Nanobody variants against a putative phage metallopeptidase domain-containing protein

The nanobody covered a surface formed mainly by a helix near the target's N terminus, the loop after it and the C-terminal helix, where leucines and isoleucines sat among charged side chains. The target was a bacterial putative phage metallopeptidase domain-containing protein. All structures and binding outcomes here were computed, and none was measured.

Target sequence: MAKLKSQRLEWEKAEDITHSLREILLKLDLPHIDPYRIFCFRTQGSKSRSYARIWSFPKIFQTALNIKPAYVIEVLSRHFDKLDHDSKKKVLIHELLHIPKNFSGALLPHRSRSRHLGKLADKLFKEYKKISNS

Starting nanobody: QVQLQESGGGLVQPGGSLRLSCAASGFTFSSYSMSWVRQAPGEGREWVSSIRASDGFIFYAKSVKGRFTIARDNVKNTLYLLMDSLKSDDTAVYYCAKIPSIYKGGGVSWGQGTQVTVSS

This is the structural model for those sequences.
């Protein structure tokens, strides 16, 4: 039997990220976001260049499973864990901004022309810094 | 204009209690999340606790959880911090802060602070 070597994705609950997101939600007041419906994971073994991802929860799955809307944020340890503290916070703020006002499980469209999310994240990070140990 | 006025600080022995108040005016108090932030001499600002406007969700820094209680009175436009089991490490100027909302604009607004000194 031929043995196939594969790189396995391993997810672990990221309590540190959960804590950071709840802190962000209280310092910046993103009122539409339910902090108990954001689930955080750290991903080992990813080859992606991304620092983090936010996962939608499609309505059809919510209906099929009879589950309320929720989101998953994962940090991709290969690149994210090397970031300094401020950069980690900025990345997390940016992921949260994809969550629409209705908290439906959908994500705001990500288009090449939609630069205002990046500008908004930068603005919000500056406000976040004013409240925390700068 | 936003005005935040803290009061209730003072000198207290370790293990003692204080209640801080923050009187707010110049904005719709009930519409904004509010925070307590403290600063000890020679240190940066340390976030202490927040209370969210939309649902009343409360979060505490690890250093104060179980000892401090944040509350708000939207009728009196006042934010409170009840501090129990005070330690010398709690010595700081305590600031009330109005937290910006993604939907309402503005930046963080600060009060002038109230001194809390915990000393035997």
């Amino acid at each position: 039997m031929a043995k196939l070597k594969s790189q396995r994705l391993e997810w672990e609950k990221a309590e540190d990220i959960t804590h950071s997101l709840r802190e962000i939600l209280l310092k910046l007041d993103l009122p539409h976001i339910d902090p108990y419906r954001i689930f955080c994971f750290r991903t080992q073994g990813s080859k992606s260049r991304s620092y983090a991802r936010i996962w939608s929860f499609p309505k059809i799955f919510q209906t099929a499973l009879n589950i309320k809307p929720a989101y998953v944020i994962e940090v991709l340890s290969r690149h994210f864990d090397k970031l300094d503290h401020d950069s980690k916070k900025k990345v997390l703020i940016h992921e949260l901004l994809h969550i629409p006002k209705n908290f439906s499980g959908a994500l705001l469209p990500h288009r090449s022309r939609s630069r205002h999310l990046g500008k908004l994240a930068d603005k919000l990070f500056k406000e976040y810094k004013k409240i925390s140990n700068s | 204009q936003v005005q935040l006025q803290e009061s209730g600080g003072g000198l207290v022995q370790p293990g003692g209690s204080l209640r801080l108040s923050c009187a707010a005016s110049g904005f719709t108090f009930s519409s904004y999340s509010m925070s307590w932030v403290r600063q000890a001499p020679g240190e940066g600002r340390e976030w202490v606790s927040s209370i969210r406007a939309s649902d009343g969700f409360i979060f505490y820094a690890k250093s104060v959880k179980g000892r401090f209680t944040i509350a708000r009175d939207n009728v009196k436009n006042t934010l409170y911090l009840l501090m129990d089991s005070l330690k010398s490490d709690d010595t700081a100027v305590y600031y009330c802060a109005k937290i910006p909302s993604i939907y309402k604009g503005g930046g963080v607004s600060w009060g002038q602070g109230t001194q809390v000194t915990v000393s035997s």

Numbering is sequential along each chain rather than by an antibody scheme. In the starting binder, S33 in CDR1 hydrogen-bonded to target D29, and R52 in CDR2 to the backbone of target L30 and I33. Binder S50, F57 and F59 gathered around target L26, while I99 and V108 in CDR3 rested against target I131.

1. Introducing S54V into the binder lowered its predicted affinity. The CDR2 serine had touched target P31, and the variant could not be placed reliably on the target. A branched side chain may have fitted poorly beside that proline.

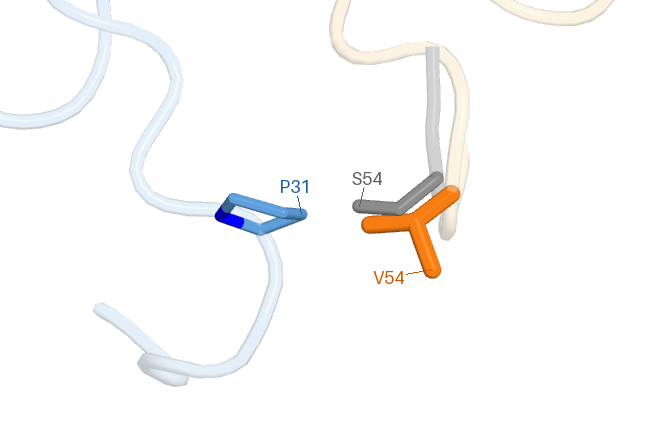
S54V beside target P31, with the old side chain in gray, the new one in orange and the target in blue. In every panel, a dashed line is a polar contact in that particular model; a bond that most other predictions lack is treated as absent in the text.

2. S35I, R52K and V108M were predicted to render the binder much less potent than the running best, still the starting design. No dependable binding mode emerged. Lysine probably could not reproduce the hydrogen bonds from arginine's guanidinium to the target loop, though the added bulk at binder positions 35 and 108 may also have mattered.

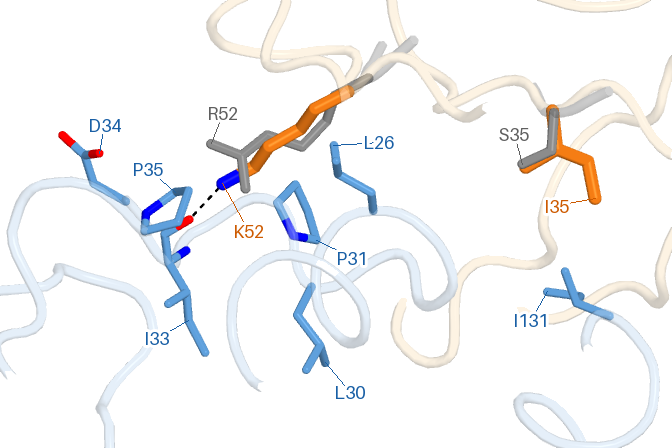
R52K and S35I, with target residues including L26, L30, I33 and I131.

3. F59L, I102V and Y103L together improved predicted affinity and were carried forward. Binder L59 covered the same helix residues as phenylalanine had: target H19, R22, E23 and L26. In CDR3, V102 kept target L124 and traded L30 for L28, while L103 gave up tyrosine's hydrogen bond to target H32 and only grazed L30. The contacts offered no clear reason for the gain.

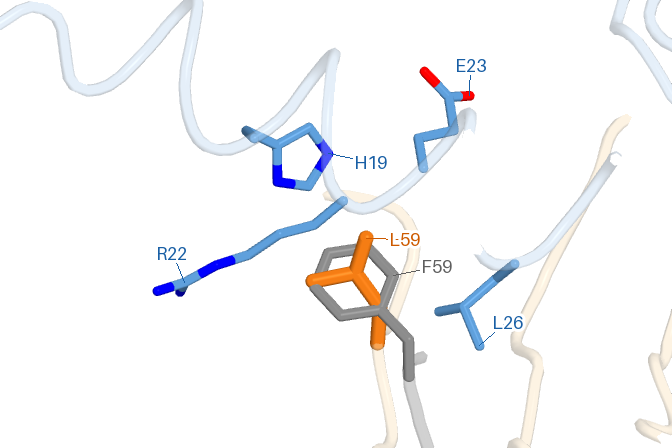
F59L against target H19, R22, E23 and L26.

4. Introducing L59F, I99R and V102I sharply lowered predicted affinity relative to variant 3, and left the binder's placement uncertain. Two of these substitutions merely restored starting residues, so I99R was the main suspect: it put a long, charged side chain where isoleucine had met the nonpolar target I131.

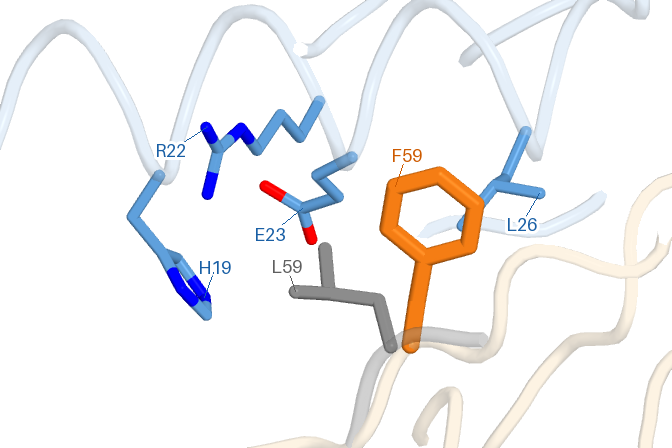
L59F laid onto the earlier design's pose, near target H19, R22, E23 and L26.

5. S50Y, S54F and A97F made the binder far less potent in the prediction, with no convincing complex. The small original residues had lain against target L26 or just within reach of P31 and I131, respectively. Three aromatic rings were probably more than those spaces could hold.

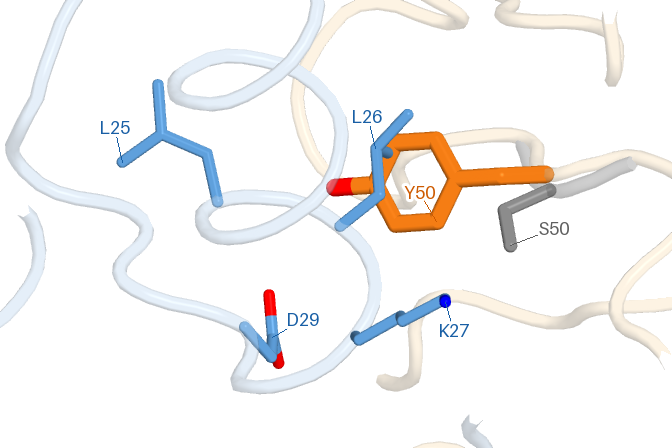
S50Y laid onto the earlier design's pose, near target L25, L26, K27 and D29.

6. As for L59F, P100R and S101N, they improved computed affinity and gave the new running best. Binder N101 touched target P31 and hydrogen-bonded through its backbone to D29, while neighboring V102 gained a backbone-to-backbone bond with target L28. Binder R52 also reached target P31. Since F59 and R100 kept their predecessors' partners, a better-seated CDR3 was a plausible explanation.

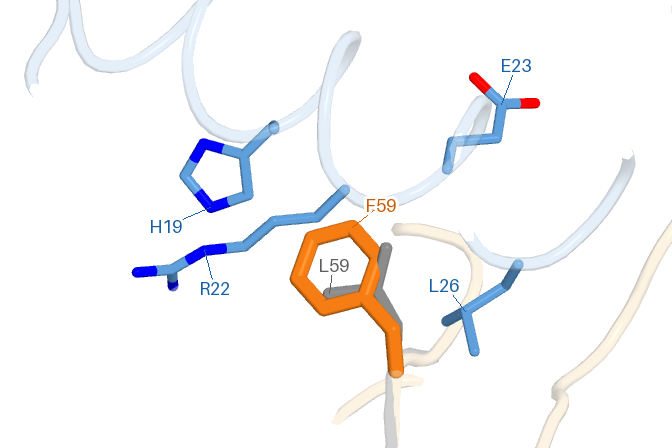
L59F against target H19, R22, E23 and L26.

7. Introducing S50W, R52V and I58W into CDR2 greatly lowered expected affinity, and no reliable pose was found. Valine could not supply arginine's hydrogen bonds to target L30 and I33, and tryptophan at position 50 probably crowded target L26. Binder I58 had made no consistent target contact, leaving its role unclear.

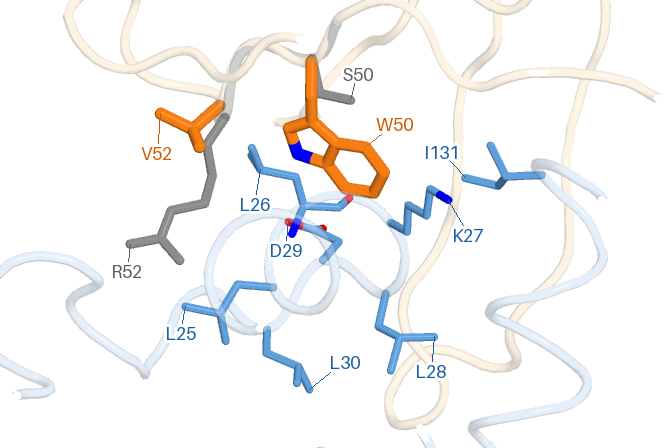
R52V and S50W laid onto the earlier design's pose, near target L25 through L30 and I131.

8. F59L alone was predicted to render the binder more potent than variant 6, and was kept. Leucine again met target H19, R22, E23 and L26, and binder N101 gained packing against target D29. This variant isolated the preference for leucine over phenylalanine. With its partners unchanged, the smaller aliphatic side chain may simply have fitted the helix better.

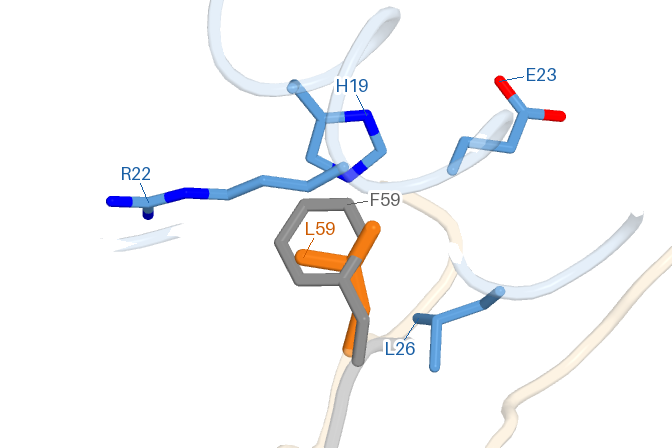
F59L beside target H19, R22, E23 and L26.

9. S54G, F57W and L59Y weakened predicted affinity. Binder W57 added a hydrogen bond to target Y36 and contact with L25, and Y59 hydrogen-bonded to target H19 but lost E23. Meanwhile, G54 lost serine's light touch on target P31, binder R52 left target L26, and framework R45 lost its backbone bonds to target S134. The larger rings may have won local contacts at the expense of overall fit.

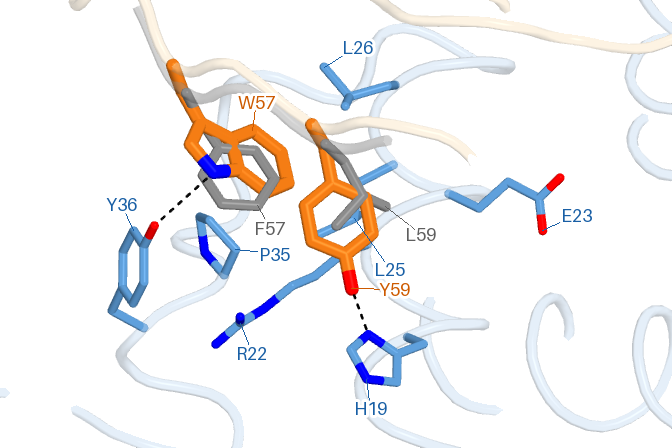
F57W and L59Y, with target residues including H19, L25, L26 and Y36.

10. Introducing S54M, N101L and V108L lowered modelled affinity by a large margin. All three side chains found target partners: M54 met P31, L101 met D29 and P31, and L108 met K130 and I131. However, the backbone hydrogen bonds from binder positions 101 and 102 to target D29 and L28 disappeared, suggesting that extra nonpolar contact could not replace them.

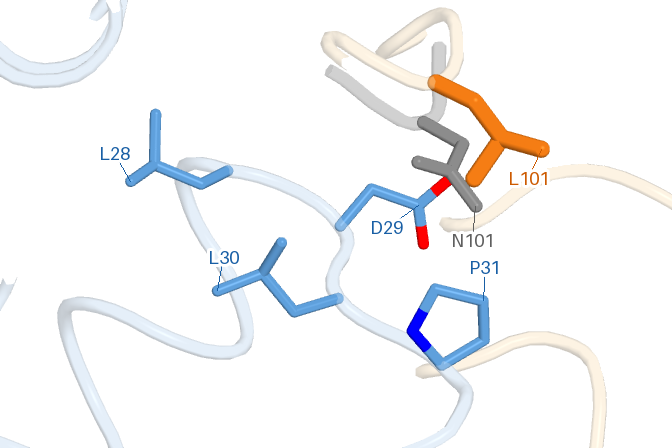
N101L beside target L28, D29, L30 and P31.

11. L59E, I99N and N101K were expected to leave the binder much less potent than variant 8. The complex was too uncertain to read contacts from. Polar side chains had replaced the aliphatic ones covering target L26 and I131, and the glutamate may also have been repelled by target E23. The lysine's share could not be separated.

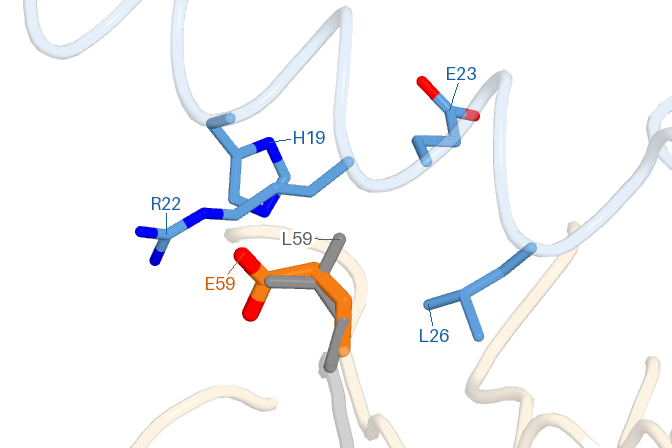
L59E with target H19, R22, E23 and L26.

12. With R52I, F57L and G107R, predicted affinity weakened severely, and the binder had no trustworthy placement. Isoleucine removed the side chain that hydrogen-bonded to the target loop, leucine replaced the ring spanning target R22, L26, P35 and Y36, and arginine added bulk near target E127. Every variant lacking binder R52 fared badly, although none changed it alone.

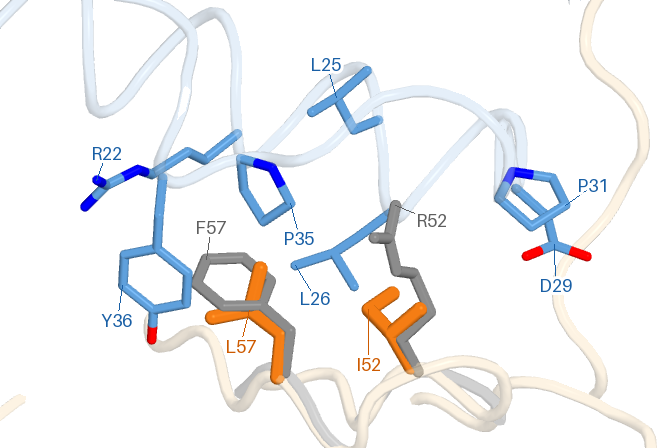
R52I and F57L laid onto the earlier design's pose, with target residues including R22, L26, P35 and Y36.

13. Introducing S50T, I99L and N101S raised predicted affinity, making this the running best. Binder T50 stayed on target L26, and L99 let go of target K27 but kept I131, which framework V37 now also touched. Binder S101 hydrogen-bonded to the backbone of target D29. These conservative substitutions probably refined the fit, but none could be credited individually.

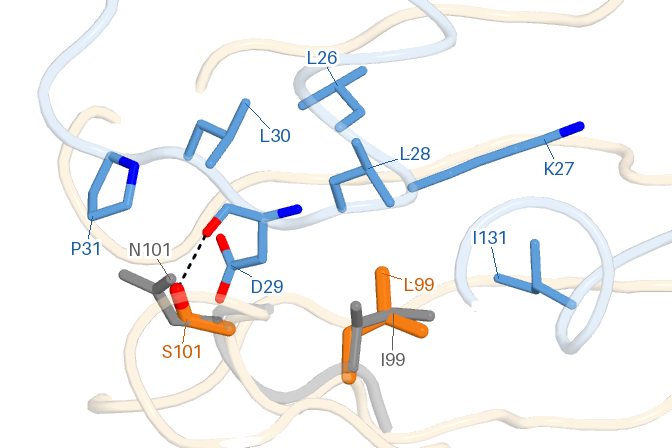
I99L and N101S near target L26 through P31 and I131.

14. R100L, S101R and L103Q were predicted to render the binder far less potent. Binder R101 formed a salt bridge with target D29 but lost the bond to its backbone, while L100 reached target E127. Binder Q103 only brushed target K101, where leucine had lain against both that lysine and L30. Framework R45 also lost its backbone bonds to target N133. The losses apparently outweighed the new charge pair.

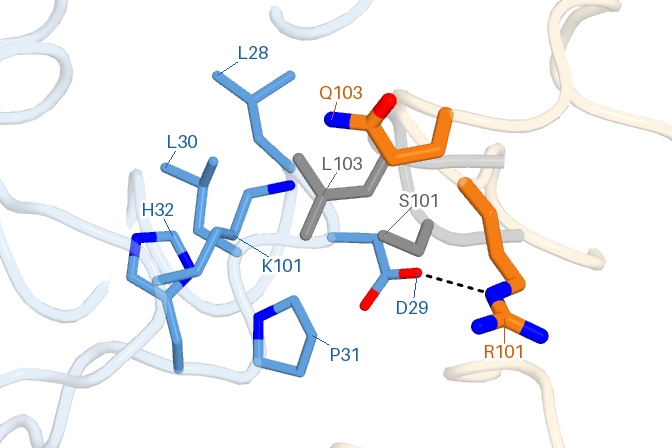
L103Q and S101R near target L28 through H32 and K101.

15. L59F, L99I and S101N weakened computed affinity, so variant 13 stood. Binder F59 lost target E23, I99 regained target K27, and N101 bonded through its backbone to target D29 without packing against it. Binder Y60 also lost its backbone bond to target H19, and L103 its contact with target K101. The result agreed with the preference for leucine at 59, though all three substitutions could have contributed.

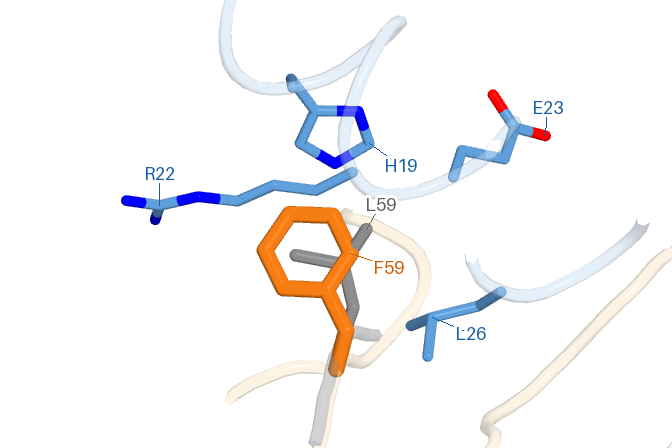
L59F beside target H19, R22, E23 and L26.

Variant 13 was the best overall, with a confidently modelled interface and far better predicted binding than the start. It differed from the start by S50T, F59L, I99L, P100R, I102V and Y103L.

Final nanobody: QVQLQESGGGLVQPGGSLRLSCAASGFTFSSYSMSWVRQAPGEGREWVSTIRASDGFILYAKSVKGRFTIARDNVKNTLYLLMDSLKSDDTAVYYCAKLRSVLKGGGVSWGQGTQVTVSS

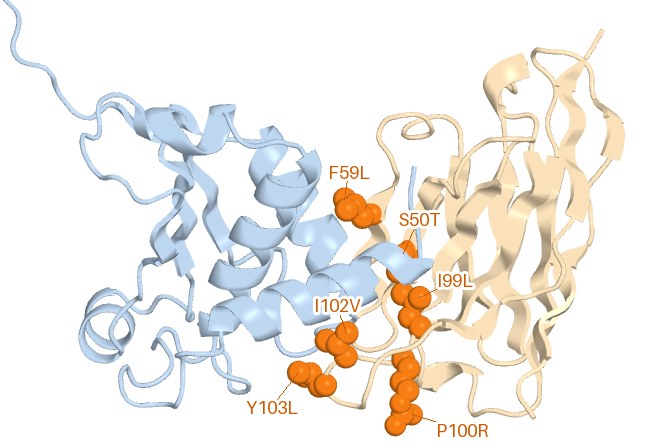
The final complex, with the target in pale blue, the binder in pale orange and the side chains that differ from the start as orange spheres.

For this target, the predictions favored closely fitting side chains around its L26: a small residue such as threonine at binder position 50, phenylalanine at 57 and leucine at 59, the last being the best isolated gain. Along the target loop they favored hydrogen bonds, supplied by binder S33, R52, a small polar residue at 101 and the backbone of 102. Aliphatic residues suited binder position 99 against target I131, 102 against target L28 and L124, and 103 against target L30 and K101. The framework took part too, with V37 and W110 on target I131 and R45 bonded to the target's C-terminal tail.

The predictions disfavored replacing binder R52, putting aromatic rings at 50, enlarging S54, or placing polar or charged residues at 59 and 99, although most of that evidence came from combined substitutions. New side-chain contacts were a poor trade in the variants that also lost backbone hydrogen bonds.